Recognition of 2'-deoxynucleoside 5'-phosphate N-hydrolase 1 by a helical minibinder

A surface that mixes aliphatic side chains with histidines and glycine-containing loop segments poses a double problem. A partner must cover the nonpolar groups while satisfying any polar groups, including those of the backbone, that it withdraws from water. Such a site on bacterial 2'-deoxynucleoside 5'-phosphate N-hydrolase 1 was the target for a 70-residue minibinder.

Target sequence: MKTRWFVSHSSHSEDTTPIFFHALQKFDEENKRLEIVWPPHEPIELAARKIELEHCQLVIAEVSMASTGSGIDLGLAYAAKIPVIAFHQGTGVISPIVPSIATSIHVYLTEEHILKVLATLA

Starting binder: DRELMERVADEAAEVQQVARGDQEAQLELLQGAIRVPSLYRRHPDEPELYRAEAREFFELARRIRERAAQ

A model of the two together, with the target as the first chain:
């Protein structure tokens, strides 16, 4: 039986926070009981996105850049009572909505730190 | 000073749990937890700058823990 994690991020997060994505990809490869759900970059219908998120046990959110899309993901998780684990790269600012919703918030410097946190969640 | 940055990150995560229900404190704490590694990345050869910011962060974290214990 696979555990499913929904990944929420801004559209530019792959370029600006690459170690977050690399850490998640590595963790997914190393954990056969986990399926990481990567929502598409392009907007999808909100109802379809909501359904996919509701089939996950956890939301992993990269919150270094605020965006409307990722903010909606946080709201959907909150309404569905799905825990949100937030990651921030340690530069810039953090949106006040994040501490209102997230179960925990992890400021990271290195891939190793991210992997350590992910290990505690699996 | 990677160890220091990890200590800041760990303390922020722990204190954020203690500060639930105090959104202003949580935000102030997280902003400090972001500022320390930001200084470390921009000024890695000036430890006085990021170490001073880390001390301010830990003092803030201490005050939040004390407030929550009351």
């Amino acid at each position: 039986m696979k555990t499913r994690w929904f990944v929420s991020h801004s559209s530019h997060s792959e370029d600006t926070t690459p170690i977050f994505f690399h850490a998640l990809q590595k963790f997914d490869e190393e954990n056969k009981r986990l399926e990481i759900v990567w929502p598409p970059h392009e907007p999808i219908e909100l109802a379809a996105r909501k359904i996919e998120l509701e089939h996950c046990q956890l939301v992993i959110a990269e919150v270094s850049m605020a965006s409307t899309g990722s903010g909606i993901d946080l709201g959907l998780a909150y309404a569905a009572k799905i825990p949100v684990i937030a990651f921030h790269q340690g530069t810039g600012v953090i949106s006040p909505i994040v501490p209102s919703i997230a179960t925990s918030i992890h400021v990271y410097l290195t891939e190793e730190h991210i992997l350590k946190v992910l290990a505690t969640l699996a | 000073d990677r160890e220091l940055m990890e200590r800041v990150a760990d303390e922020a995560a722990e204190v954020q749990q203690v500060a639930r229900g105090d959104q202003e404190a949580q935000l102030e704490l997280l902003q400090g937890a972001i500022r320390v590694p930001s200084l470390y990345r921009r000024h890695p050869d000036e430890p006085e700058l990021y170490r001073a910011e880390a001390r301010e962060f830990f003092e803030l974290a201490r005050r939040i823990r004390e407030r929550a214990a009351q």

All structures and effects on binding were computational predictions, not measurements.

In the starting model, the binder's first helix ran past target residues I105, L109, H113 and K116. Its second helix covered the target's P96 and P99 and the stretch from H88 to I94. A script chose the substitutions, and each variant was made from, and compared with, the best design so far.

With R2Y, A13Y, Q17H and I34L applied together, predicted binding was greatly reduced. Binder residues R2 and A13 had only grazed the target, whereas Q17 had hydrogen-bonded to the backbone of target T103, and I34 had nestled against target H88, G90, T91 and I94. The variant could not be placed reliably on the target. Added aromatic bulk, a lost hydrogen bond or altered branching could each have been responsible.

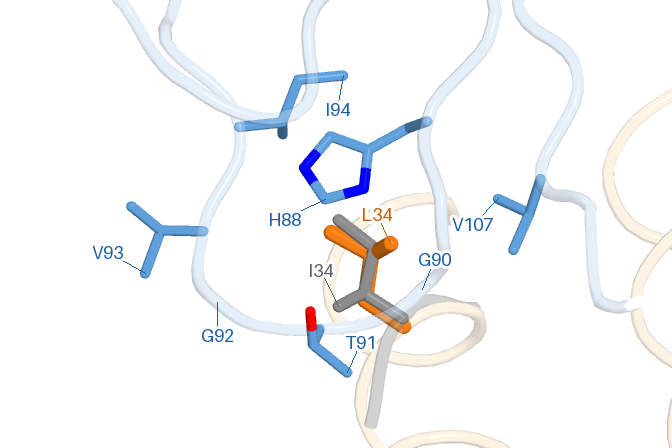
Binder substitution I34L is shown among target residues including H88, G90, T91 and I94, with the old side chain gray, the new one orange and the target residues blue. Throughout, dashed lines are the polar contacts of just the one model drawn; a bond that most other predictions lack is treated as absent in the text.

When it came to R41Q, in the second helix, modelled binding got worse. The arginine had hydrogen-bonded to the backbone of target Q89 and Y108 while resting against T91 and L109. Glutamine kept only the contact with L109, plausibly because the shorter, neutral side chain could not span the same backbone groups. New packing by binder Q16 and P37 did not make up the difference.

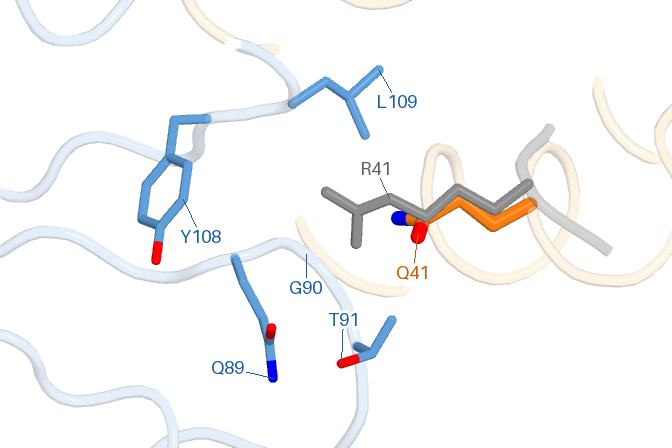
Binder substitution R41Q is shown with target Q89, G90, T91, Y108 and L109.

Under E6K, predicted affinity went down sharply. E6, in the binder's first helix, had lain against target H113, and with lysine there no dependable bound arrangement emerged. Since target K116 was nearby, one reasonable inference was that this patch disfavored a positive charge at position 6.

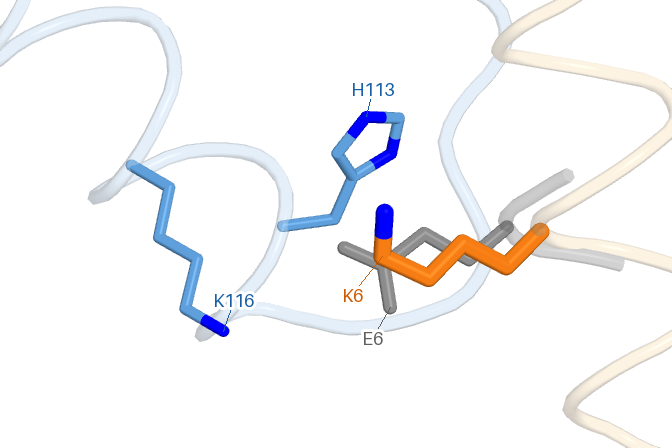
Binder substitution E6K is shown with target H113 and K116.

The pair R20L and S38L greatly weakened computed binding. R20, in the loop between the binder's first two helices, had hydrogen-bonded to the backbone of target T103, and binder S38 had formed a backbone-to-backbone hydrogen bond with target G90. So close an approach of main chains may have left little room for leucine, but the variant's position on the target was too uncertain to show this.

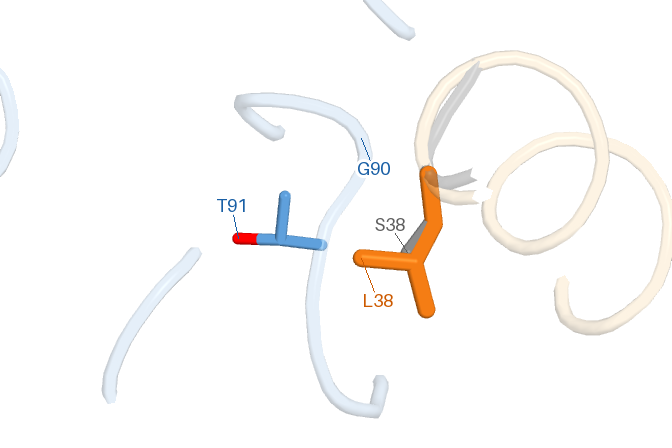
Binder substitution S38L is shown beside target G90 and T91, with the variant laid onto the earlier design's pose.

With M5Q and Y40K applied, binding was predicted to be much reduced. M5 and Y40 had converged on target L109 from the binder's first and second helices. The variant yielded no trustworthy complex, which was consistent with that leucine needing nonpolar cover, although the effects of the amide and the charged amine were not separated.

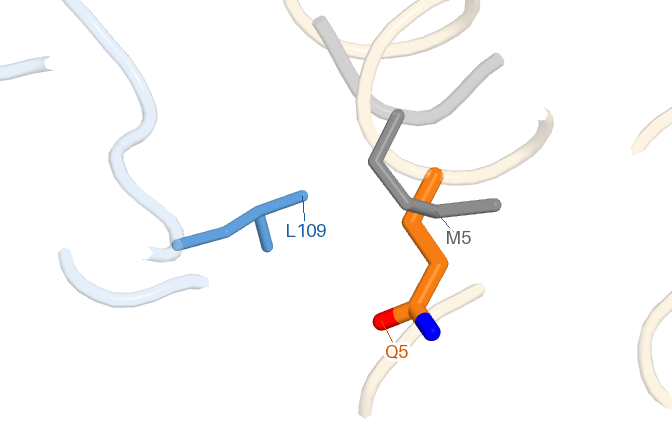
Binder substitution M5Q is shown with target L109.

As for A13F, Q16E, P37L and R41E together, modelled binding got worse. The binder shifted on the target. Where alanine had made little contact, F13 reached target K116, V117 and T120, while residue 16 moved from target I105 to H106. L37 added target V107 and L109 to the proline's contact with G90, and E41 hydrogen-bonded to target T91 in place of Q89 and Y108. The first helix gained other contacts too, but binder L27 left target P96, and binder L30 left I94 and P99. Gains along one part of the site apparently failed to repay the nonpolar packing lost along another.

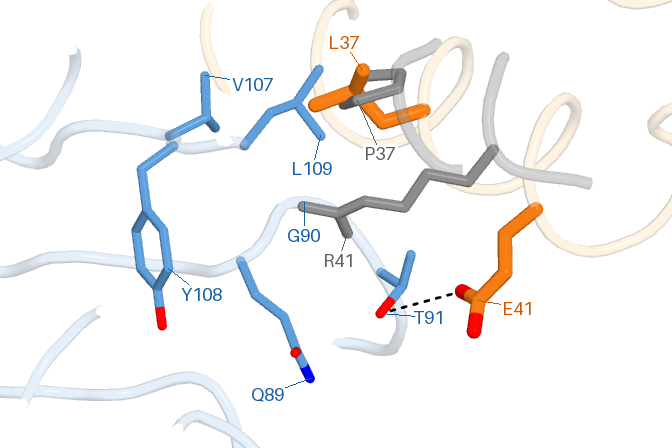
Binder substitutions R41E and P37L are shown with target Q89, G90, T91, V107, Y108 and L109.

Under R20L alone, expected affinity went down. Leucine could not replace the arginine's hydrogen bond to the backbone of target T103, and it found no lasting contact of its own. The loss was smaller than when S38L accompanied it, suggesting that the substitution at position 38 had carried a separate cost.

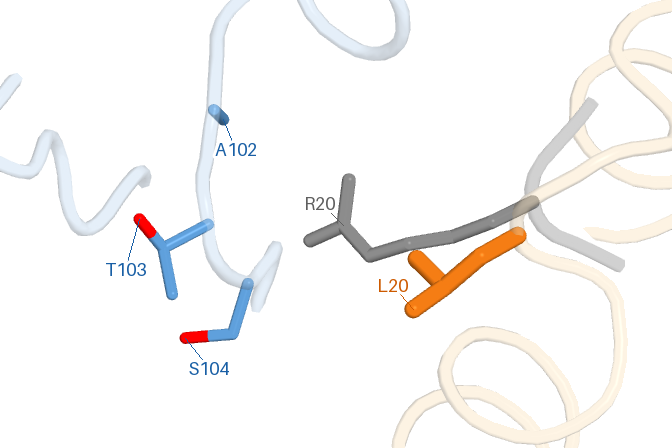
Binder substitution R20L is shown with target A102, T103 and S104.

A9I and Q16T, both in the first helix, together improved predicted binding. Alanine had scarcely reached target V107 and H113, whereas isoleucine settled against both. Threonine gave up most of the glutamine's contact with target I105, and binder P37 moved from target G90 to L109. Filling the space at position 9 with a branched hydrocarbon seemed the likelier source of the gain, though neither substitution was tested alone. This variant replaced the starting binder as the best design so far.

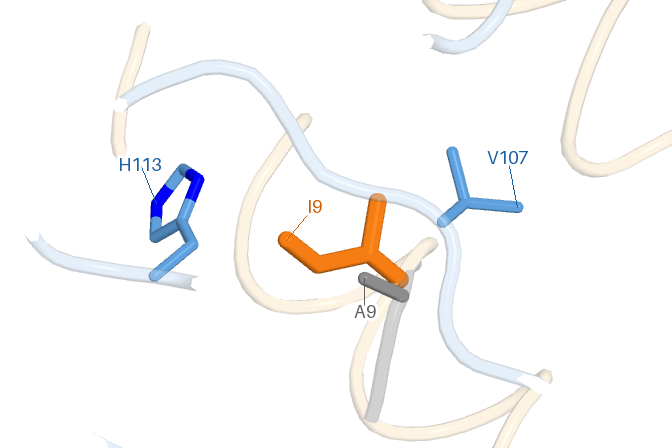
Binder substitution A9I is shown with target V107 and H113.

With R20Q and L30I applied to that design, computed binding was greatly reduced. Glutamine only brushed target T103, without the arginine's hydrogen bond. In the second helix, L30 had touched target I94, P99 and I105, but its isomer no longer reached P99. Binder Q26 also lost P99 and binder I9 lost target H113, although E6 gained a hydrogen bond to that histidine. Moving the branch closer to the helix backbone may have disturbed the fit, compounding the loss in the loop.

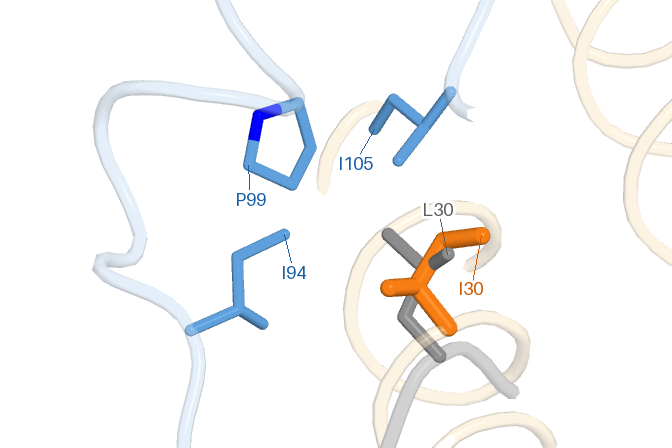
Binder substitution L30I is shown with target I94, P99 and I105.

In the case of I34V, predicted binding got worse. Valine preserved this second-helix position's contacts with target H88, G90 and T91 but fell short of I94. The side chains differ by a single methylene group, so the extra reach of isoleucine appeared to matter.

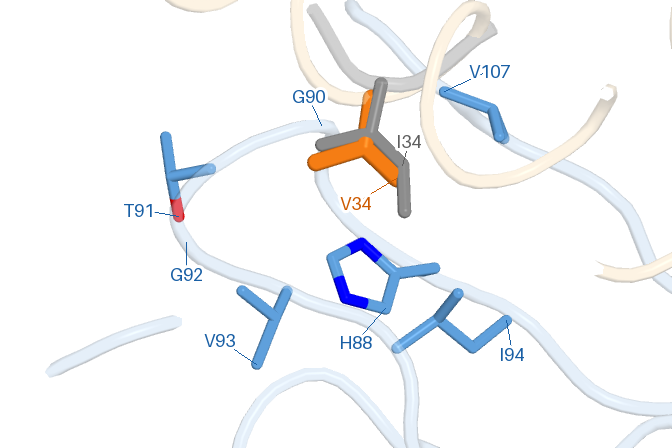
Binder substitution I34V is shown among target residues including H88, G90, T91 and I94.

Under D10E, T16Q, Q26R and R41Q together, modelled affinity went up. Q26, in the second helix, had simply leaned on target P99, whereas arginine hydrogen-bonded to the backbone of P99, A102 and T103, a role suited to the several donors of a guanidinium group. The restored Q16 lay against target S104 and I105 and bonded to the backbone of the latter. Residue 10 had no persistent contact just before or after the change, and Q41 lost the arginine's backbone bonds. Elsewhere, binder E6 gained a hydrogen bond to target H113, while R20 released target T103 and L30 released target I94.

Because R41Q alone had been unfavorable in the starting binder, the new bonds at positions 16 and 26 may have outweighed a cost at 41, but no single substitution could be credited. All four were carried forward in the best design so far.

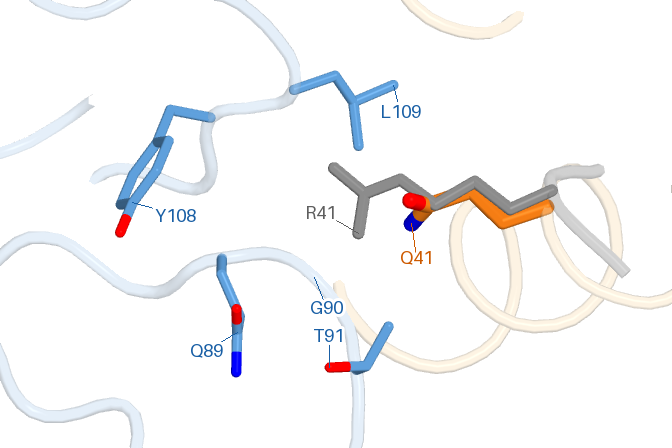
Binder substitution R41Q is shown beside target Q89, G90, T91, Y108 and L109.

P37A improved predicted binding. The proline, within the second helix, had rested on target L109, and alanine sat against target G90 instead. Binder Y40 now covered L109, and Q41 acquired a hydrogen bond to the backbone of target Q89. Alanine restores the backbone NH that proline lacks, and a more regular helix may have placed these neighbors better. This variant became the best design so far.

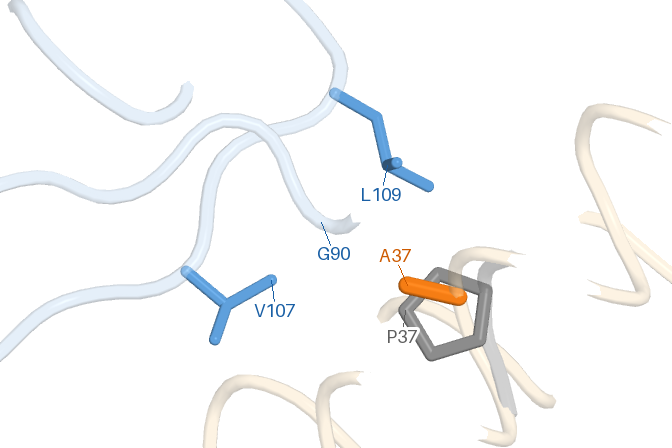
Binder substitution P37A is shown with target G90, V107 and L109.

With R26W applied, binding was predicted to be roughly maintained. Tryptophan exchanged the arginine's backbone hydrogen bonds for packing against target P99, S104 and I105. Binder R20 regained the backbone of target T103 as Q17 let go of it, and binder I9 lost target V107. Aromatic contact seemed approximately to balance what was surrendered, and the best design so far kept arginine.

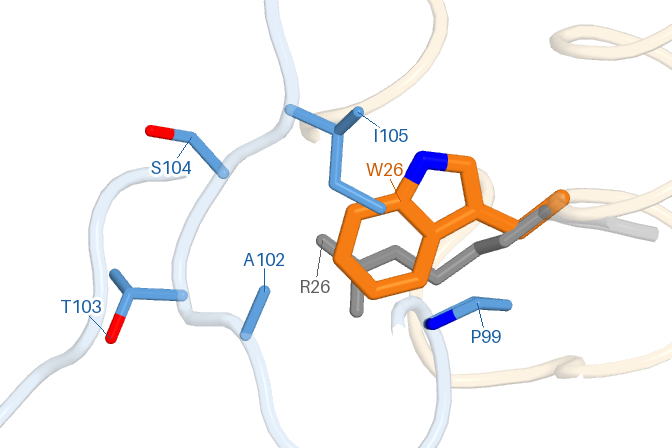
Binder substitution R26W is shown with target P99, A102, T103, S104 and I105.

When it came to Q23N, A33Y, A37H and Y40F, all in the second helix, computed binding got much worse. Q23 had touched target S100, A33 had barely met V107, A37 had adjoined G90, and Y40 had covered L109. No convincing complex was obtained. Rings in place of the two alanines may have crowded the interface, but the shortened amide and the missing hydroxyl could not be excluded as causes.

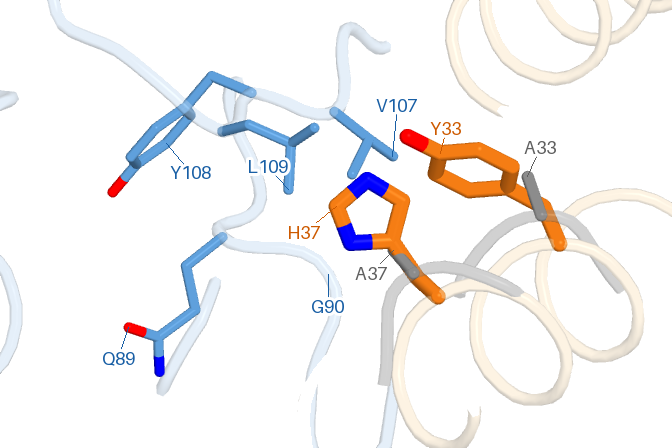
Binder substitutions A37H and A33Y are shown with target Q89, G90, V107, Y108 and L109.

Under E10R, expected affinity held about steady. In the best design so far, E10 of the first helix formed a salt bridge with target K116, whereas arginine found no stable partner. That ion pair apparently contributed little, as is common when water competes for both charges, in contrast to the costly charge reversal at position 6. Glutamate was retained.

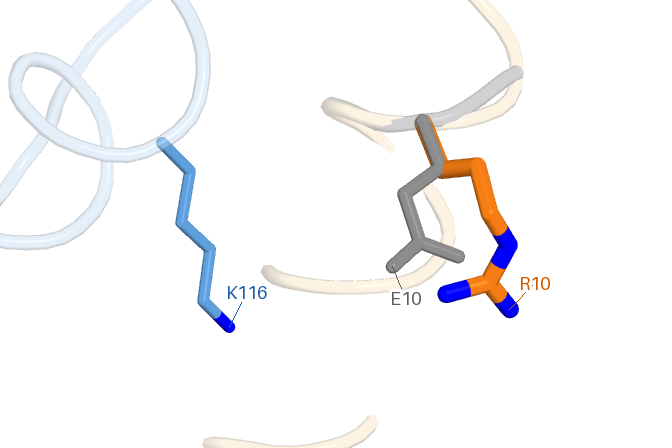
Binder substitution E10R is shown with target K116.

R2K and L30E together greatly weakened modelled binding. Neither arginine nor lysine at binder position 2 engaged the target consistently, and glutamate at position 30 touched target I105 just as leucine had. The contacts alone therefore did not explain the result. A likely cause was the cost of stripping water from a carboxylate in nonpolar surroundings, although L30E was not tested alone.

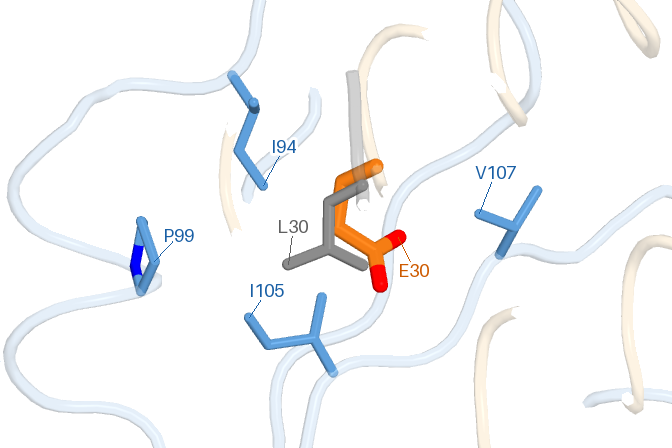
Binder substitution L30E is shown with target I94, P99, I105 and V107.

The best design overall was the variant that introduced P37A. It differed from the start by A9I, D10E, Q26R, P37A and R41Q, with position 16 returned to glutamine. Its interface was modelled with confidence, and its predicted binding was far better than that of the starting binder.

Final binder: DRELMERVIEEAAEVQQVARGDQEARLELLQGAIRVASLYQRHPDEPELYRAEAREFFELARRIRERAAQ

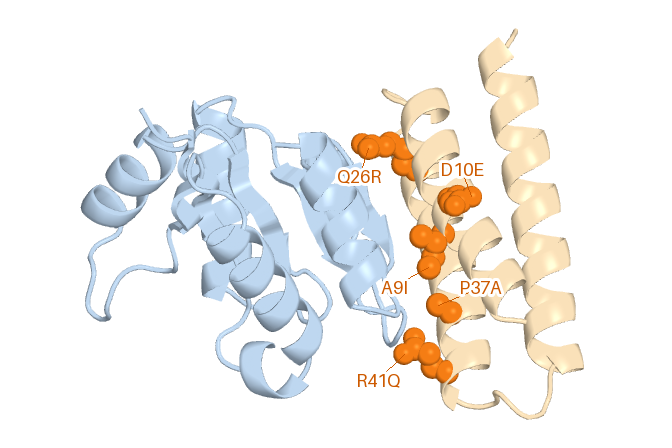
The whole final complex is shown with the target pale blue, the binder pale orange and the side chains that differ from the start as orange spheres.

Taken together, the predictions favored a binder with closely fitted nonpolar side chains: isoleucine at 9 against target V107, L109 and H113, leucines at 27 and 30 over target P96, P99 and I105, and isoleucine at 34 reaching target I94. Binder M5 and Y40 covered target L109, while the small residues A37 and S38 lay close to target G90. Around this core, the favored design offered hydrogen-bonding side chains to the target's backbone, with glutamine at 16, 17 and 41 and arginine at 26, where tryptophan served about equally well. Glutamate was strongly preferred to lysine at 6, whereas the charge at 10 mattered little.

The predictions argued against shortening residue 34 and against leucine at 20, at least while arginine there bonded to the target. Less certainly, because the substitutions came in groups, they also disfavored charge or altered branching at 30, bulky side chains at 33, 37 and 38, and polar replacements for the residues covering target L109.